Thioredoxin is a small protein that carries out thiol-disulfide exchange, and the target here was one from Bacillota.

Target sequence: MTLKKNILNVFLVIMIEEININQLEKLIENKEDFILQISLEQCPYCLELRSIEEDLVTENSITIYEYTVKTKNDNDIDYITSILPSLQYYPSIYKFTDGKFTNELDLSEWNDLEERLINWLDKNKIN

The site lay mostly on loops, and the binder was a helical miniprotein of 63 residues.

Starting design: QTPDERAIRRAAERFEAEQPDDEELHQMMLELWEELSDPKLKRKAGSMTSKAAREFLREVLAQ

A model of the two together, with the target as the first chain:
């Protein structure tokens, strides 16, 4: 019993909120602090990351905004690459502070992802 | 030359010959991802942006 006495205080989840380009532009224009995930349709690693995020238990509730790139006719990809010129891989996760990119979780290597994701989110969570 | 290196070379040669659009390129990269054995190479093939994939394959062709 005592090993789990804090479960109610730490039973939190990651909330993935899918957004479109207009919503992303507003977050940036309003100089908000947020976490942005960029995914690609039919990306096997995006599906795996989503499974990991859905099963995570964190100390605080965390919202990740997700924009999903389409493999056809994504007219908004130029905007995404203009604000995230380092984007090379799907999925990718970025911290924005005052509407500007400030930090990225390194997902180029696909090991220990759950531990690295928890640690990165904890360090970069929005208060 | 490893089997993964041969698979990458074949993909690069196909890229050069076919001049794929982004949708076709994505499909080519998923096919490469299925063929590869090395986890690091698979991660790249299965997840690169179209821009990054074009740069990668052009680099392979330049070798």
């Amino acid at each position: 019993m005592t090993l789990k006495k804090n479960i109610l205080n730490v039973f939190l989840v990651i909330m993935i909120e899918e957004i479109n380009i207009n919503q992303l532009e507003k977050l940036i224009e309003n100089k908000e602090d947020f976490i942005l995930q960029i995914s690609l349709e039919q990306c096997p690693y995006c599906l795996e990351l989503r499974s990991i995020e859905e099963d995570l238990v964190t100390e605080n509730s965390i919202t990740i905004y997700e924009y999903t790139v389409k493999t056809k006719n994504d007219n908004d990809i130029d905007y995404i690459t203009s604000i995230l010129p380092s984007l090379q891989y799907y999925p990718s996760i970025y911290k924005f502070t005052d509407g500007k990119f400030t930090n990225e979780l390194d997902l180029s290597e696909w090991n220990d992802l759950e531990e690295r994701l928890i640690n990165w989110l904890d360090k970069n969570k929005i208060n | 030359q490893t089997p993964d290196e041969r698979a990458i070379r074949r993909a690069a040669e196909r890229f050069e010959a076919e001049q794929p659009d982004d949708e076709e390129l994505h499909q080519m990269m998923l096919e490469l991802w299925e063929e590869l054995s090395d986890p690091k190479l698979k991660r790249k093939a299965g997840s690169m942006t179209s821009k990054a994939a074009r740069e990668f394959l052009r680099e392979v062709l330049a070798q």

On the target, the site included L40 on a strand, P44 and Y45 on a helix, and loops carrying Q42, T71 and K72, L87 to P91, and L107 to W110. All structures, and all verdicts on whether binding improved, worsened or held, came from computation rather than measurement. Each candidate was built on the best design so far, called the working design, and compared with it.

The first candidate changed K to Y at position 44 and S to T at position 47. The binder's K44, in helix 3, had rested against target Y89. S47, in the following loop, had touched target Y45 and Y89 and formed a backbone hydrogen bond with Y90. The pair was expected to hurt badly. No reliable binding arrangement emerged, and neither mutation could be blamed separately.

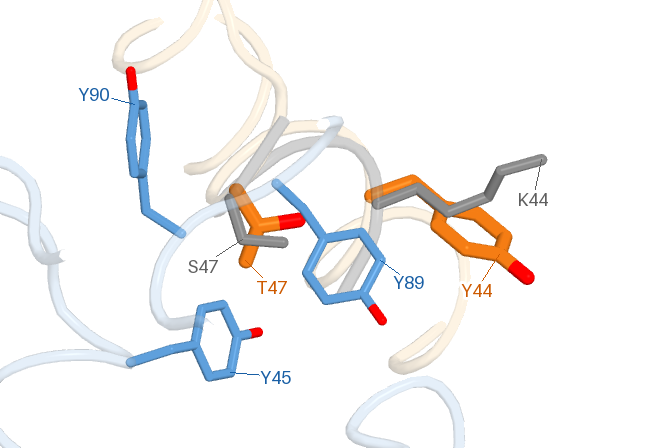
S to T at 47 and K to Y at 44 near target Y45, Y89 and Y90, with old side chains gray, new ones orange and target residues blue. Each close-up shows one of several predicted models, with close polar atoms joined by dashes; a bond that most other predictions lack is treated as absent in the text.

The next candidate changed only S to M at position 47, the serine beside those three target tyrosines. This was expected to hurt. Methionine kept the serine's contacts and reached target L107 and W110, but the binder's R43 lost its hydrogen bonds to the backbone of target Y90 and L107, and binder K42 lost its bond to target Y45. The longer side chain probably intruded on space that R43 used.

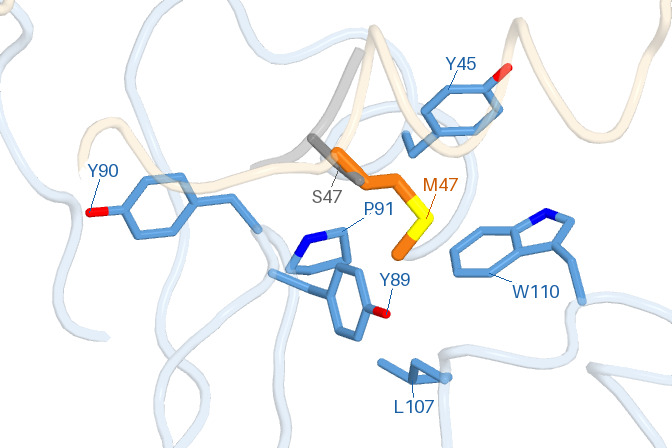
S to M at 47, with target Y45, Y89, L107 and W110.

H to N at position 26 was then paired with S to K at position 47. The histidine, in helix 2, had lain against target L40 and T71, and the serine against Y45 and Y89. The combination was expected to hurt severely, and the binder could not be placed with confidence. Lysine may have crowded the loop, though asparagine could also have been responsible.

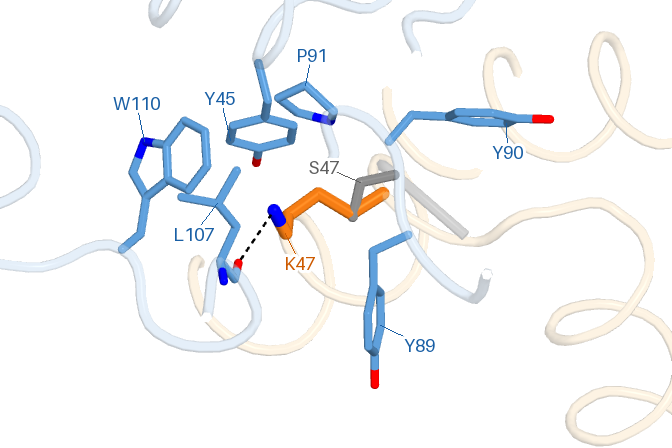
S to K at 47, with target Y45, Y89, Y90 and W110.

M to N at position 48 replaced a loop residue that leaned on target Y89. Little change in binding was expected. Asparagine still touched Y89, while binder S47 gained contact with target Y90 and binder K44 lost contact with Y89. The position apparently did not require a hydrophobic side chain. The mutation was not kept.

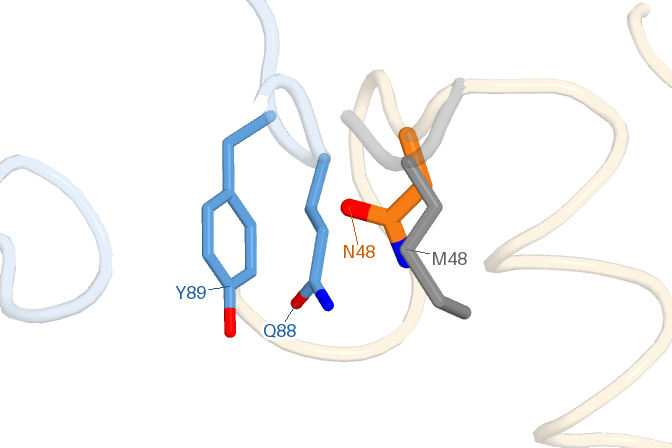
M to N at 48, with target Q88 and Y89.

Another candidate changed H to L at position 26, where the ring had met target L40 and T71. The mutation was expected to hurt. Leucine held only L40, and binder R43 and K44 lost links to target Y90 and Y89, respectively. A flat, polar ring may have suited this partly polar patch better than a branched hydrocarbon.

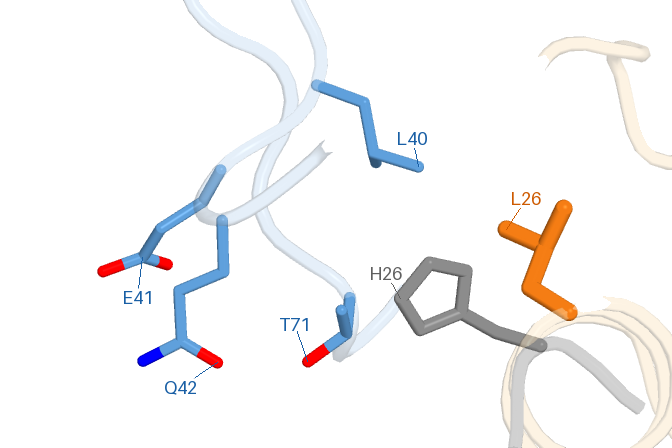
H to L at 26, with target L40, Q42 and T71.

R to P at position 43 altered helix 3. The arginine had lain against target Y45 and W110, bonded to Y45 through its own backbone, and hydrogen bonded to the backbone of Y90 and L107. Proline was expected to hurt greatly, and no dependable complex was predicted. It could supply none of arginine's side-chain bonds and may also have distorted the helix.

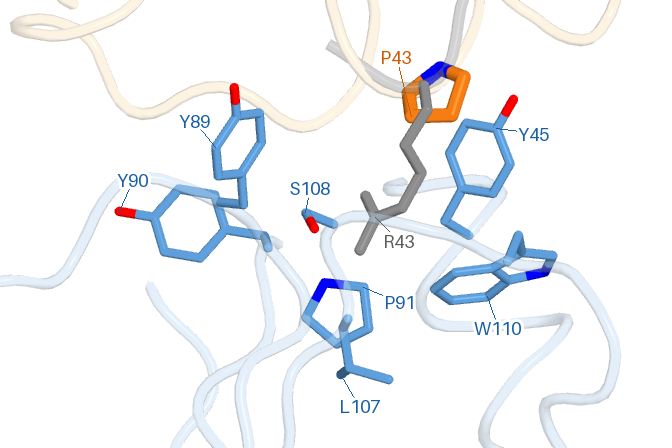
R to P at 43, with target Y45, Y90, L107 and W110.

One candidate combined E to Q at position 23, M to I at position 48 and T to A at position 49. The binder's E23 had formed a salt bridge with target K72, and M48 had touched Y89. T49 had contacted target L87, Q88 and Y90, with a backbone bond to Q88. Together they were expected to hurt heavily. The binder's placement became uncertain, perhaps because a charge pair and loop packing were disturbed at once.

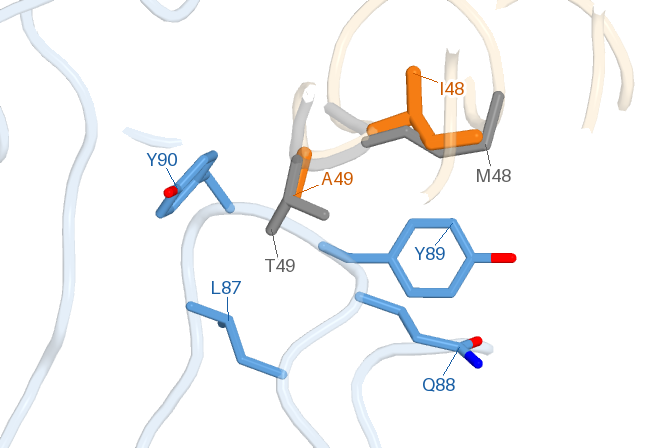
T to A at 49 and M to I at 48, with target L87 to Y90.

Helix 3 then received K to D at position 42, R to L at position 43 and G to L at position 46. The backbones of binder K42 and R43 had bonded to target Y45, the arginine had also reached Y90, L107 and W110, and G46 had only grazed target C43, P44 and Y45. The set was expected to hurt a great deal and gave no credible complex. Lost hydrogen bonds and bulk in place of glycine were both plausible causes.

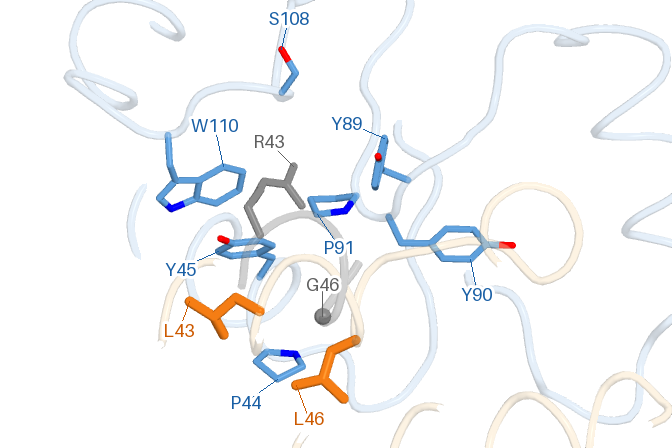
R to L at 43 and G to L at 46, with target P44, Y45, Y90 and W110.

L to I at position 30, a helix 2 residue resting on target P44, came with R to Q at position 43, the arginine against target Y45 and W110. The two were expected to hurt. Isoleucine kept P44, and glutamine kept Y45, W110 and the bond to L107, but not the bond to Y90. Binder K42 and K44 also lost their target contacts. Glutamine's shorter reach may have mattered, although it was not tested alone.

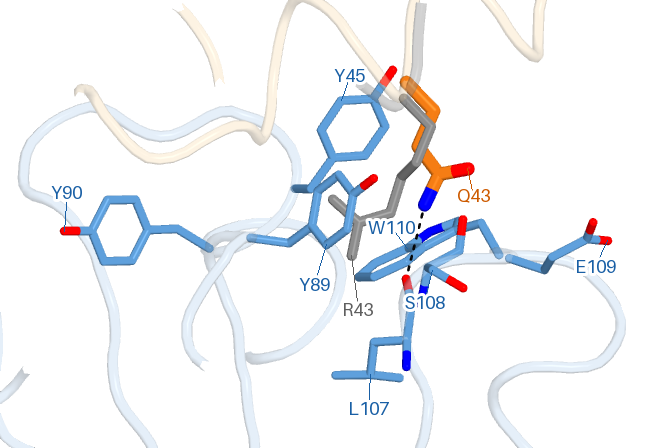
R to Q at 43, with target Y45, Y90, L107 and W110.

A to L at position 52 enlarged a helix 4 residue that touched target Q88. This mutation was expected to help. Leucine covered both Q88 and Y89, and the added hydrophobic packing seemed to outweigh the loss of binder R43's bond to target Y90 and binder K44's contact with Y89. This candidate became the working design.

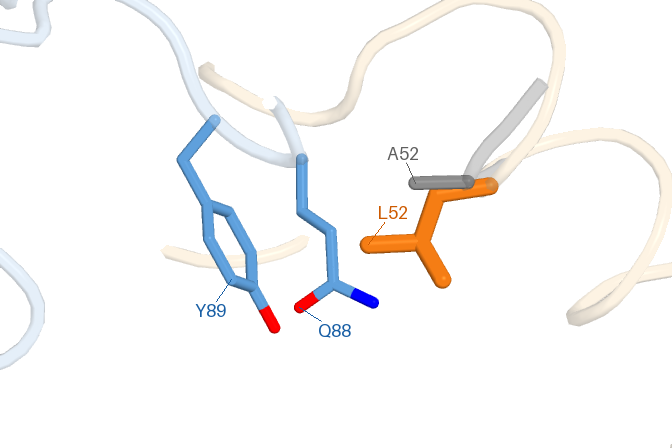
A to L at 52, with target Q88 and Y89.

On that background came W to F at position 33, R to Q at position 43 and M to L at position 48. The tryptophan, in helix 2, had covered target P44 and Y45 and hydrogen bonded to Y45. The arginine had engaged target Y45, L107 and W110, and the methionine Y89. These mutations were expected to hurt sharply, leaving no trustworthy arrangement. Phenylalanine lacks the ring nitrogen for a hydrogen bond, one possible cause among several.

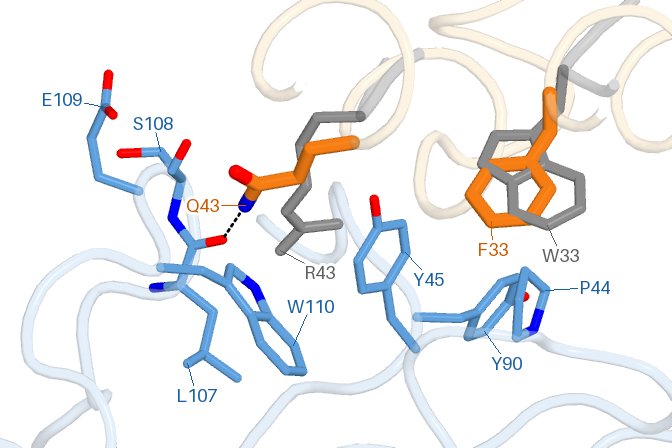
R to Q at 43 and W to F at 33, with target P44, Y45, L107 and W110.

K to T at position 42 was tried with S to L at position 47. The lysine's backbone had bonded to target Y45, while the serine had touched Y89 and bonded to Y90. The candidate was expected to hurt badly. Threonine made no lasting contact, and leucine kept the Y90 bond but lay against target C43. The binder shifted, with its H26 leaving target T71 and its W33 losing P44 and the bond to Y45. Bulk at 47 may have pushed it out of place.

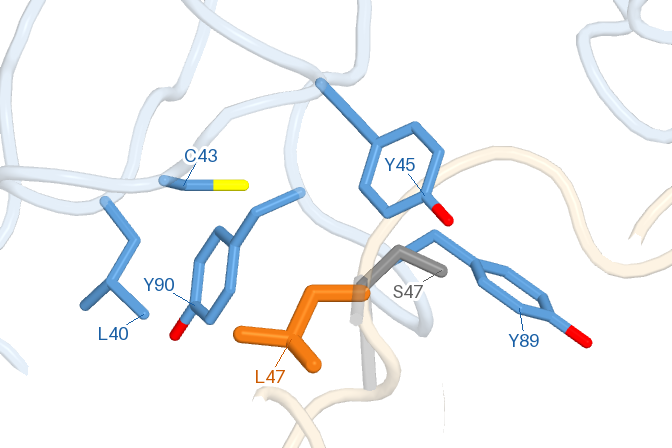
S to L at 47, with target C43, Y45, Y89 and Y90.

A further candidate carried R to Q at position 43, G to P at position 46 and L to I at position 52. The arginine had held target Y45, L107 and W110, the glycine had brushed C43 to Y45, and the leucine had covered Q88 and Y89. The trio was expected to hurt severely. No convincing complex was modelled, possibly because proline strained helix 3, though the other mutations could have contributed.

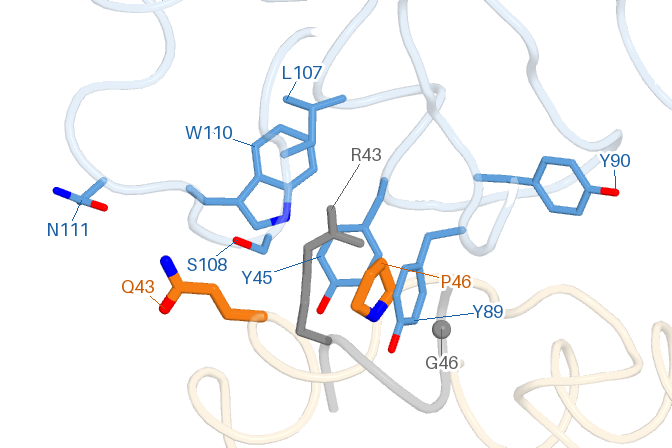
R to Q at 43 and G to P at 46, with target Y45, Y89, Y90 and W110.

Q to G at position 19 changed a loop residue with no consistent target contact. It was expected neither to help nor to hurt. Glycine likewise stayed clear of the target, which probably explained the indifference, and the working design was unchanged.

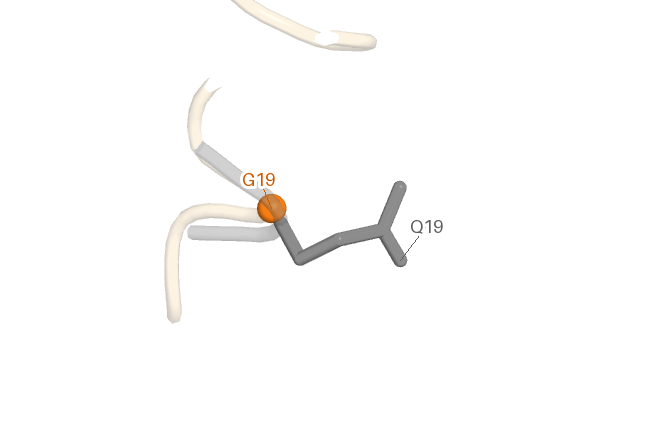
Q to G at 19, with no target residue close enough to be drawn.

Next came S to G at position 47 and K to R at position 51. The serine had touched target Y89 and bonded to Y90, while the lysine, in helix 4, had had no regular partner. The pair was expected to help. Glycine kept the backbone bond, and the new arginine just brushed target L87 and Q88. Binder R43 gained contact with target Y89 and recovered its bond to Y90. Removing the side chain at 47 may have given R43 room, though a contribution from R51 could not be excluded. Both mutations entered the working design.

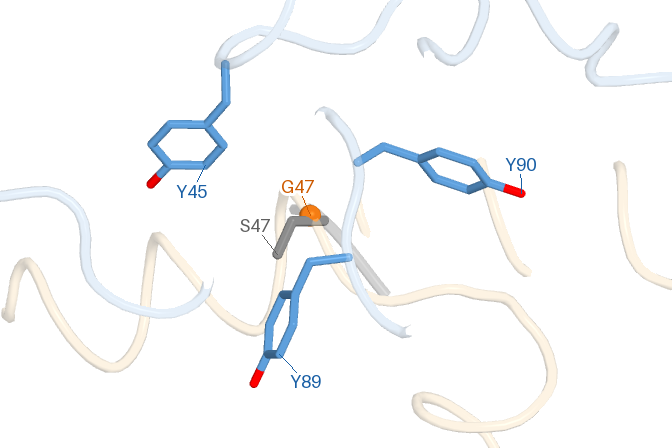
S to G at 47, with target Y45, Y89 and Y90.

H to L at position 26 returned, alongside Q to R at position 27 and L to I at position 52. The histidine had touched target L40 and T71, the glutamine had hydrogen bonded to target Q42, and the leucine had covered Q88 and Y89. This set was expected to hurt greatly. The new L26 kept both contacts, but R27 found no stable partner, and both I52 and binder R43 lost target Y89. Several small losses probably added up.

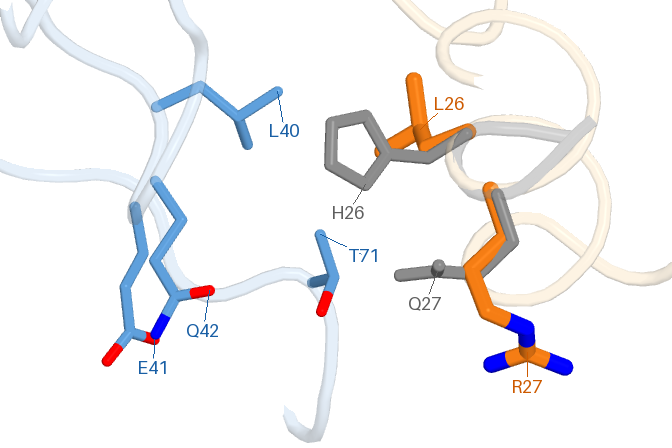
H to L at 26 and Q to R at 27, with target L40, E41, Q42 and T71.

G to D at position 47 replaced the glycine whose backbone bonded to target Y90. On its own, this mutation was expected to hurt heavily, and the binder had no well-defined position. A charged side chain probably fitted poorly in the confined space among the target's tyrosines.

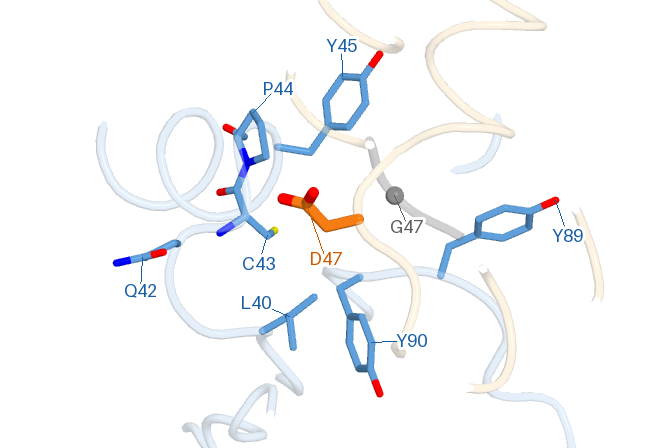
G to D at 47, with target C43, Y45, Y89 and Y90.

W to H at position 33 was combined with S to E at position 37 and T to D at position 49. The tryptophan had covered target P44 and Y45 and bonded to Y45, and the serine, in a loop, had made no steady contact. The threonine had lain along target L87, Q88 and Y90. The three were expected to help. Histidine preserved tryptophan's contacts and glutamate stayed free, while aspartate touched target L40 and Y90 and hydrogen bonded to Y90. Binder H26 gained packing and a hydrogen bond with target Q42, and binder K40 formed a salt bridge with target E109, although binder M48 and L52 left Y89. The new polar links probably drove the gain, but no single mutation could be credited. All three joined the working design.

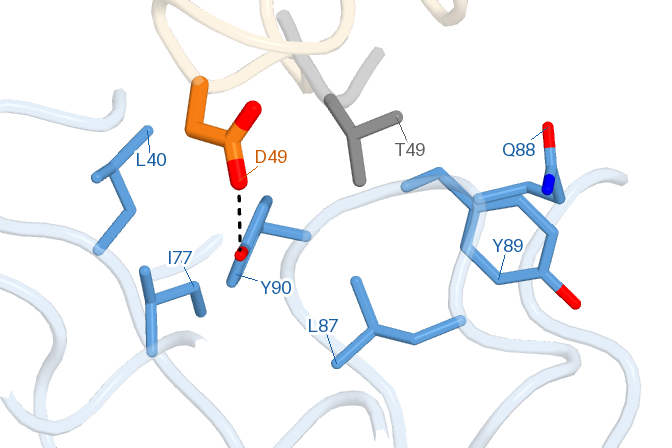
T to D at 49, with target L40, L87, Q88 and Y90.

R to Y at position 43 was then paired with D to F at position 49. The arginine had engaged target Y45, W110 and the backbone of Y90, P91 and L107, and the aspartate had touched L40 and bonded to Y90. The two aromatics were expected to hurt badly. Tyrosine packed widely but kept only the hydrogen bond to P91, and phenylalanine moved to target V69, T71 and I77. Binder R51 gained a salt bridge with target D78, yet binder H26 lost its bond to target Q42, and H33 and K42 lost theirs to Y45. Broader packing apparently could not replace those hydrogen bonds.

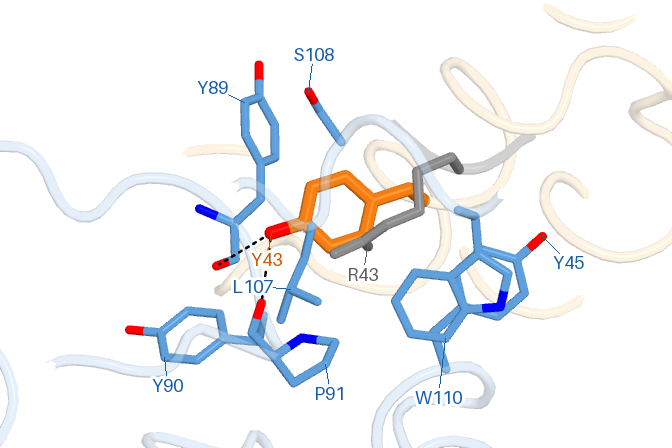
R to Y at 43, with target Y45, Y89, P91 and W110.

The best design overall therefore carried W to H at position 33, S to E at 37, S to G at 47, T to D at 49, K to R at 51 and A to L at 52. Its interface was modelled with confidence, and it was predicted to bind far better than the starting design.

Final design: QTPDERAIRRAAERFEAEQPDDEELHQMMLELHEELEDPKLKRKAGGMDSRLAREFLREVLAQ

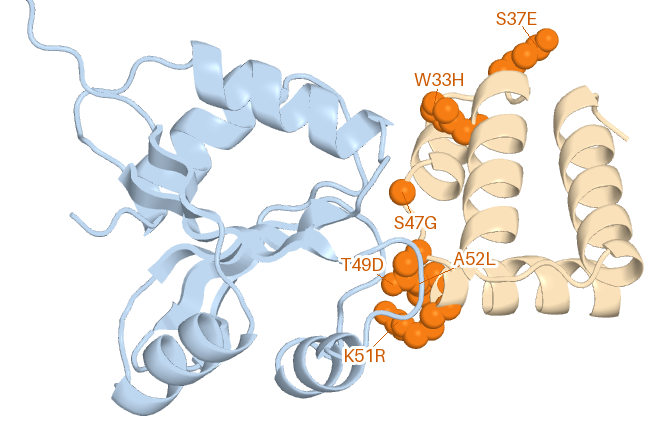
The whole final complex, with the target pale blue, the binder pale orange and side chains that differ from the start as orange spheres.

The predictions favored an interface built around the target's Y45 and Y90. At binder position 43 they favored arginine, long enough to lie against target Y45 and W110 while donating hydrogen bonds to the backbone of Y90, P91 and L107. Every candidate that replaced it fared worse. Position 47 did best as glycine, bonding to target Y90 through its backbone, and candidates with anything larger than serine there all lost ground.

Around this core, the favored design had a ring able to hydrogen bond with target Y45 at position 33, histidine at 26 and glutamine at 27 facing target Q42, and aspartate at 49 bonding to target Y90. Leucines at 30 and 52 covered target P44 and Q88, the backbone of binder K42 held target Y45, and binder K40 paired with target E109. Positions 19 and 48 each tolerated a substitution. The predictions argued against proline in helix 3, bulk or charge at 47, and trading the hydrogen bonds at this site for larger hydrophobic side chains.